The binder covers a surface of the UPF0145 protein Aflv_1588, from Anoxybacillus flavithermus, that spans helices, strands and loops and mixes hydrophobic side chains with polar and charged ones.

Target sequence: MIVTTTNSIEGKQIEQYLGLVSGEVILGANVVRDFLASITDIIGGRSGTYESKLAEGREMAVQEMVKKARNMGANAVIGVDLDFETLRDGMMMCIATGTAVKLKE

The binder is a nanobody, with binding loops CDR1, CDR2 and CDR3, and starts as: EVQLLESGGGEVQPGGSLRLSCAASGFTIDSYIMSWYRQAPGKQREWVSTIFSSGVIFYAESVKGRFTISRDNAKNTLYLQMSSLRAEDTAVYYCAALDLSPRGRDSPQYWGQGTLVTVKP

Predicted complex (target, then binder):
């Protein structure tokens, strides 16, 4: 399964547009608070601990999106976008969205 | 260039109040997760409060009910209103901006240089 942020894949023709697909992961308020509290030794850069917790959420959202695309008969997802939204009660949602397509073989 | 500049620190008596400001340049604060952290002498930096771009607010238990985080998007400025101050609130207070957007390959973090708050007995 090819997953890309681009709207096309060089050297590949899109045989069929199968539709919008998304994956979502909810992060509980306690996970969000623990993330915020973990940022104690960082000056001017990235944190391995911080990125690791959010990277897992992003990866899970992408994998859910890919599973849905595969069930639609897709062999690629294009135009992929990742976002975080805050929810009520301090939870966050990590969202992956894209267009499921069938590439010509 | 992204910059965060804290101000408003000073000496205050127990039970007093101070308002800290954090002027941001190089980005729009309503697009970032904005936080206050503090570091007392000889201690680890600790989280104080956060306001998300959505307006959702978190407080550390030690300051809940005494501190209020807010922002003025027109002035691109983050605030921390501190009241009922105690000796244990003595610290250098830091403003931080976190970008949780997955658009970049990095999740950048920006910090100010801090402003000192001293609560004198």

Residues are numbered sequentially along each chain, not by an antibody scheme. All structures and binding effects described here are computed, and none is measured. The starting design, which the calculation cannot place reliably on the target, is the current lead until another design outperforms it.

## Design 1: Leucine and methionines

The mutations are S to L at position 35, T to M at 50, P to M at 102 and Q to M at 109. The calculation favors neither version, so the current lead stays. Despite the added hydrophobic side chains, the binder still has no dependable placement.

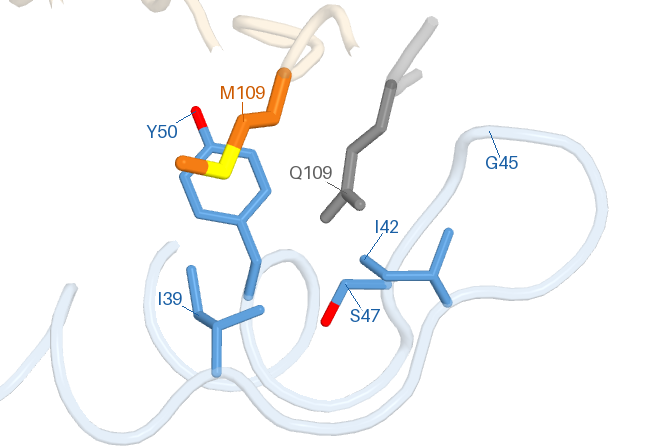
Q to M at position 109 near target I39, I42 and Y50, with the old side chain gray, the new one orange and target residues blue. Each close-up shows one of several predicted models, with close polar atoms joined by dashes; the text goes by what most predictions agree on, which may be fewer bonds.

## Design 2: Three CDR3 sites

Changing L to M at position 100, P to S at 102 and Q to V at 109 makes the modelled interaction slightly stronger. A defined interface emerges, with M100 against target F35 and F84. S102 only grazes target L82, and V109 brushes target I39 and R46. Methionine suits that aromatic patch, although its contribution is not isolated. This design becomes the current lead.

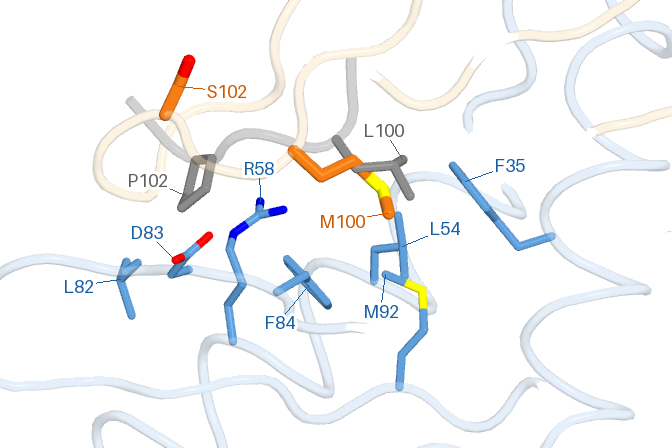
L to M at position 100 and P to S at 102, near target F35, L82 and F84.

## Design 3: Charges in CDR3

This design combines F to I at position 58, R to Y at 103, S to D at 107 and P to E at 108. It roughly matches the current lead in silico and is not kept. D107 gains a salt bridge to target R58 and E108 a hydrogen bond to target T49, but I58 loses most of the phenylalanine's packing. These effects may cancel.

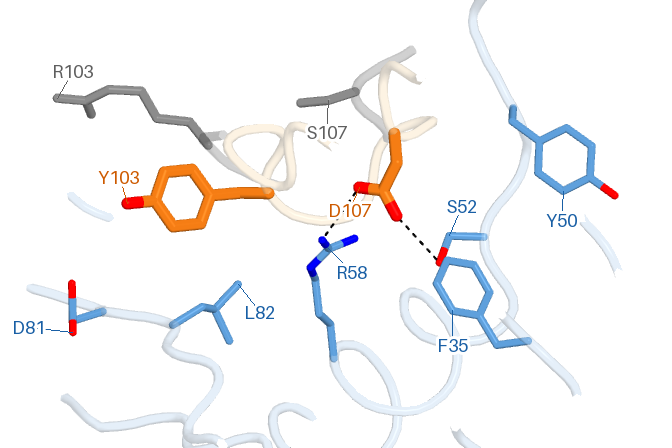
S to D at position 107 and R to Y at 103 near target Y50, R58 and L82, with the old binder overlaid on the new pose.

## Design 4: Positions 58 and 107

With F to L at position 58 and S to I at 107, the design outperforms the current lead in silico and replaces it. S107 had no stable partner, whereas I107 lies against target F35 and L54 and forms a backbone hydrogen bond with target Y50. L58 retains only part of the old packing, so hydrophobic burial at 107 is the likelier explanation, though neither mutation is tested alone.

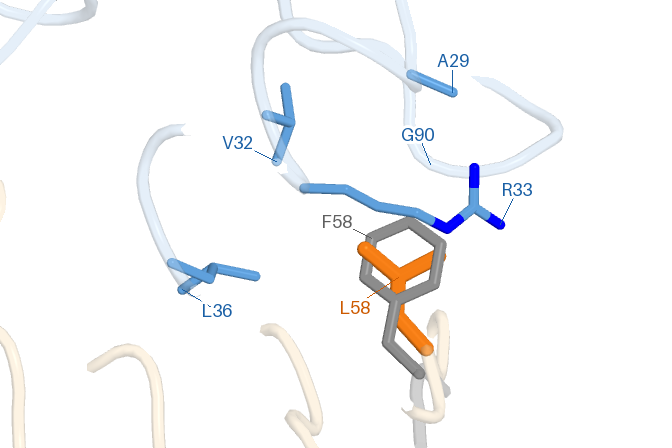
F to L at position 58, beside target V32, R33, L36 and G90.

## Design 5: Position 108

Mutating P to S at position 108 leaves the modelled interaction about the same. Both residues merely skim the target strand around G48, which suggests little depends on this side chain. Proline stays.

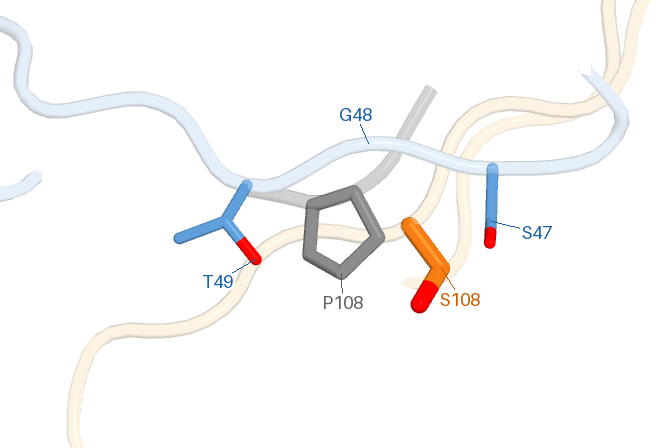
P to S at position 108, beside target S47, G48 and T49.

## Design 6: Smaller side chains

Here the mutations are T to S at position 28, S to G at 102, R to G at 105 and I to V at 107. The calculation disfavors them, and they are dropped. G105 gives up a salt bridge to target E51, and V107 no longer reaches target L54. Binder F52 also loses packing on target V32 and T86. No single loss can be blamed.

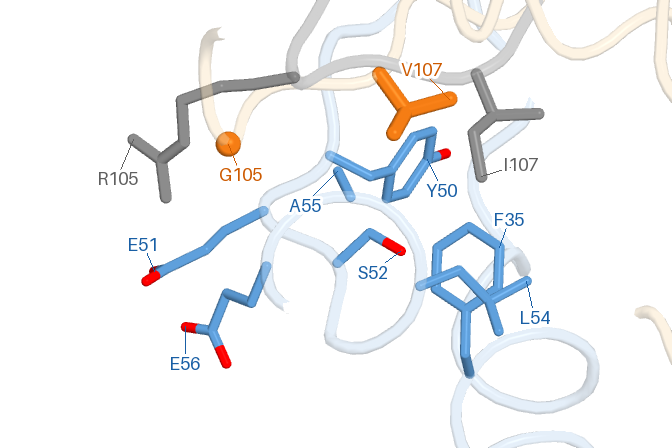
I to V at position 107 and R to G at 105, near target F35, E51 and L54.

## Design 7: Positions 102 and 103

Pairing S to Y at position 102 with R to L at 103 makes little difference in silico, so the current lead stands. The salt bridge from 103 to target D81 disappears, but binder R105 gains one to target E56, perhaps compensating. A backbone hydrogen bond to target R58 shifts from 102 to 103.

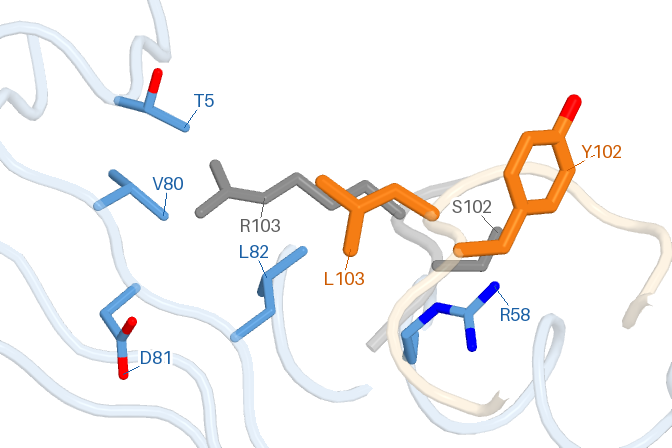
R to L at position 103 and S to Y at 102, near target T5, R58 and D81.

## Design 8: Size and charge

The design carries T to I at position 50, S to W at 101, R to D at 103 and D to L at 106. The modelled interaction gets far weaker, and the mutations are discarded. R103 had paired with target D81, and D106 had rested on target T49 and Y50. Charge repulsion or tryptophan's bulk could be responsible, but no reliable placement remains to show why.

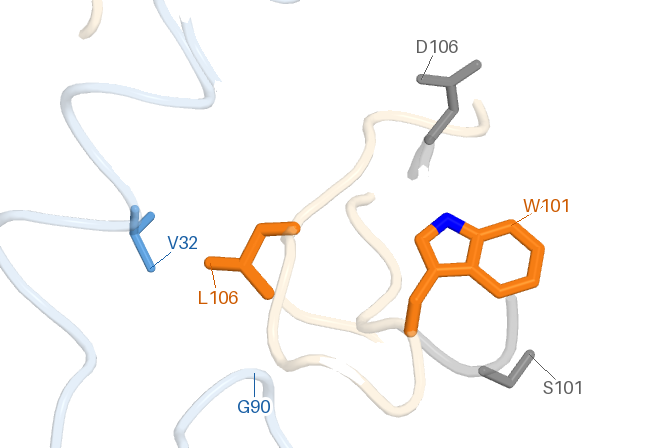
D to L at position 106 and S to W at 101 with target V32 and G90, the old binder overlaid on the new pose.

## Design 9: CDR2 and CDR3

Next come V to S at position 56, M to V at 100, R to G at 105 and I to V at 107. The result is about level with the current lead in silico and is not adopted. Both new valines lose target L54, while S56 and G105 gain hydrogen bonds to target G90 and R58, respectively. G105 and V107 also appeared in design 6, so the accompanying mutations seem to matter.

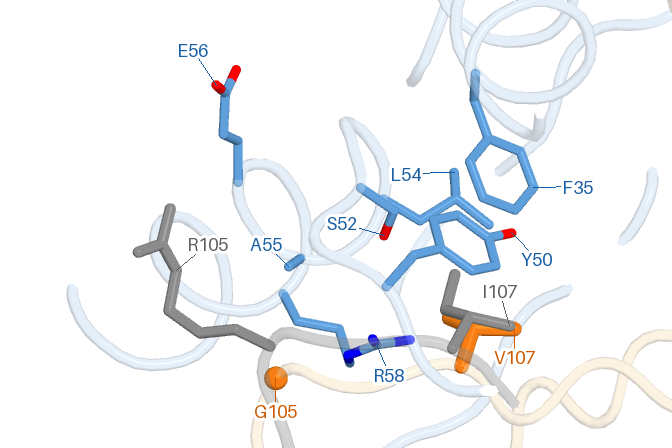
I to V at position 107 and R to G at 105, near target F35, Y50 and R58.

## Design 10: All three loops

Together, I to W at position 33, S to D at 54, L to I at 98 and S to E at 101 are slightly favored by the calculation, and all are carried forward. Where I33 hardly reached target M92, the larger W33 covers target L54, F84 and M92. D54 hydrogen-bonds to target T86, and I98 preserves packing on target F35 and I39. E101 approaches the like-charged target D81, possibly limiting the gain.

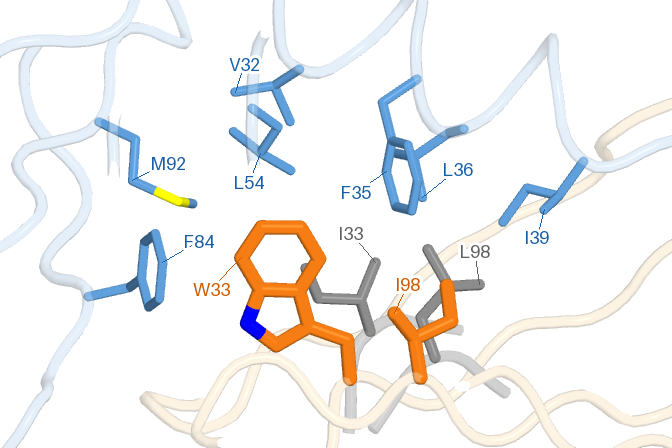
L to I at position 98 and I to W at 33, among target F35, I39, L54, F84 and M92.

## Design 11: Position 30

The calculation is essentially indifferent to D to S at position 30. Neither residue holds a lasting contact with the target, and aspartate is retained.

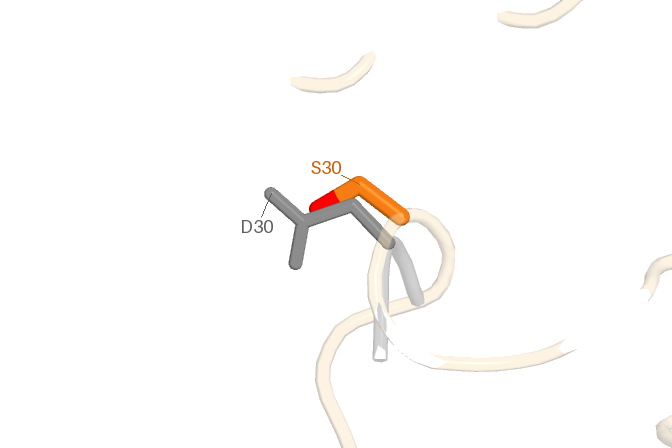
D to S at position 30, with no target residue close enough to draw.

## Design 12: Position 108 in a new background

P to S at position 108 again performs like the current lead in silico and is set aside. Proline's packing on target T49 gives way to a glancing contact, apparently at little cost.

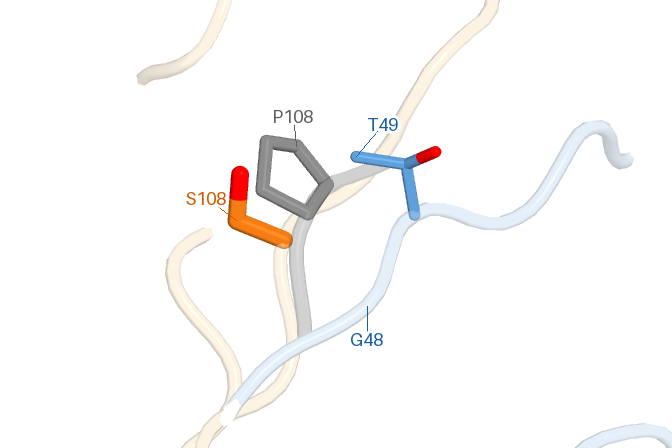
P to S at position 108, beside target G48 and T49.

## Design 13: Acidic side chains

This design introduces F to D at position 52, I to D at 98, R to E at 103 and I to E at 107. It greatly underperforms in silico, cannot be placed with confidence and is dropped. F52, I98 and I107 had covered hydrophobic target residues, including V32, F35 and L36, where burying charge is probably costly. R103's salt bridge to target E59 is also forfeited.

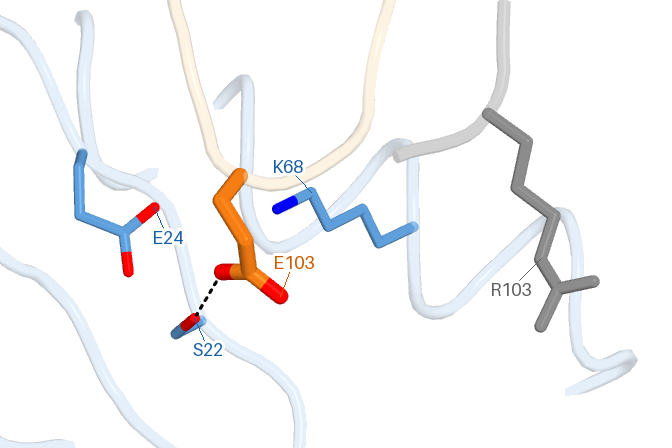
R to E at position 103 with target S22, E24 and K68, the old binder overlaid on the new pose.

## Design 14: Position 52

On its own, F to E at position 52 makes the modelled interaction far weaker, so phenylalanine stays. Its ring had rested on target V32, L36 and M92, and with glutamate the binder has no convincing placement. That nonpolar patch probably cannot compensate a carboxylate for losing its surrounding water.

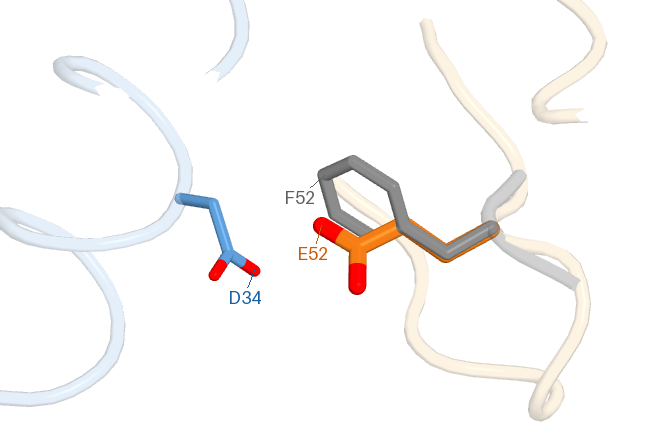
F to E at position 52 with target D34, the old binder overlaid on the new pose.

## Design 15: Position 104

G to W at position 104 is neither favored nor disfavored by the calculation, and glycine remains. Tryptophan gains packing on target V62 and L82 but loses glycine's backbone hydrogen bonds to target R58 and E59, which looks like an even trade.

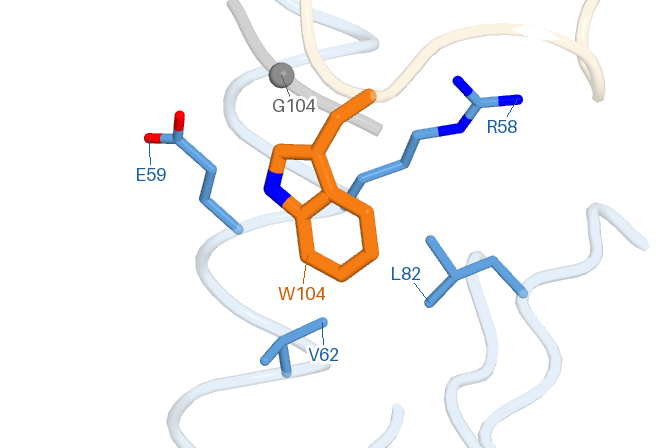
G to W at position 104, near target R58, E59, V62 and L82.

## Design 16: Position 106

After D to G at position 106, the modelled interaction gets stronger, and this design becomes the current lead. D106 had touched target T49 but also sat near the negatively charged target E51. Glycine keeps the backbone hydrogen bond to target R58 and probably relieves that repulsion. L106 in design 8 also removed the charge, but was bulkier and came with other mutations.

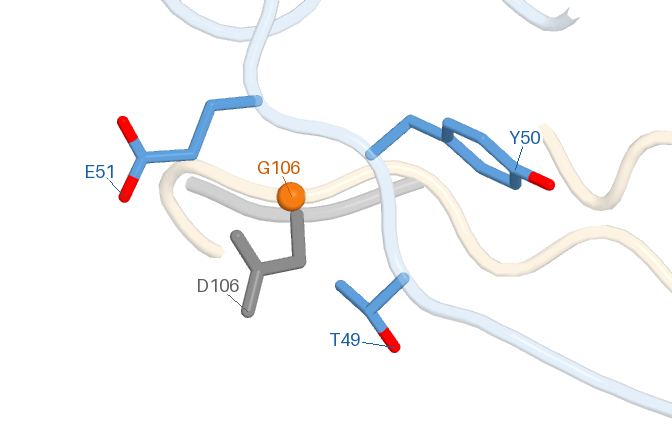
D to G at position 106, beside target T49, Y50 and E51.

## Design 17: Positions 33, 56, 100 and 101

The mutations are W to F at position 33, V to S at 56, M to I at 100 and E to S at 101. This combination underperforms in silico and is not kept. F33 loses target V32, L54 and F84, I100 loses target L54 and R58, and S56 loses target T86. Thinner hydrophobic coverage is a plausible cause, though binder D54 also loses its hydrogen bonds.

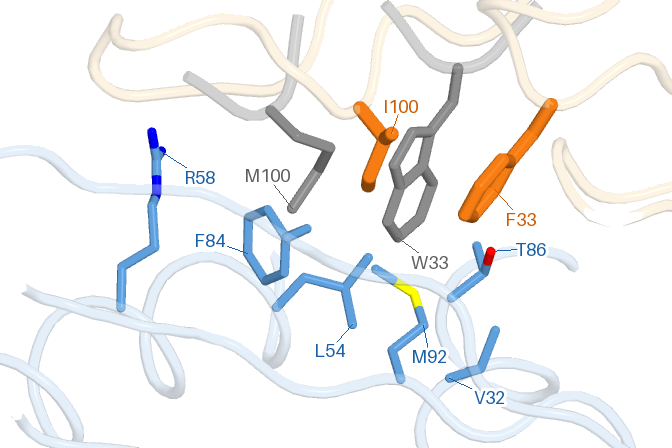
W to F at position 33 and M to I at 100, near target L54, F84 and M92.

## What the target wants

Design 16 is the best overall, combining the mutations of designs 2, 4, 10 and 16. It far outperforms the start in silico, and its interface is predicted with moderate confidence.

Final sequence: EVQLLESGGGEVQPGGSLRLSCAASGFTIDSYWMSWYRQAPGKQREWVSTIFSDGVILYAESVKGRFTISRDNAKNTLYLQMSSLRAEDTAVYYCAAIDMESRGRGIPVYWGQGTLVTVKP

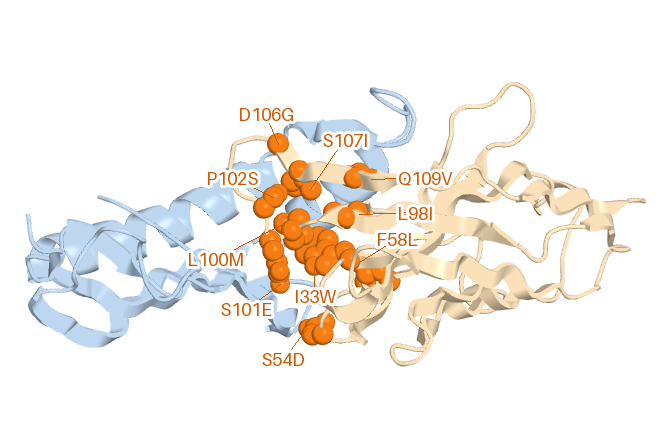
The final complex, with the target pale blue, the binder pale orange and side chains that differ from the start as orange spheres.

The predictions favor hydrophobic coverage of target V32, F35, I39, L54, F84 and M92. The binder supplies it with aromatic W33 and F52 and nonpolar I98, M100 and I107, although only position 52 among these is tested alone. Framework residues Y37, W47 and W111 extend the contact over target L36, I39 and I42.

Around this core, the predictions favor hydrogen bonding. Binder I107, V109 and W111 pair backbones with target Y50, G48 and R46, the CDR3 backbone gathers around target R58, and binder D54 engages target T86. Glycine is preferred to aspartate at binder position 106, while 30 and 108 tolerate serine.

The calculations argue against acidic residues on the hydrophobic patch, especially at binder position 52, against negative charge beside target E51, and against shrinking W33 together with changes to the other packing side chains.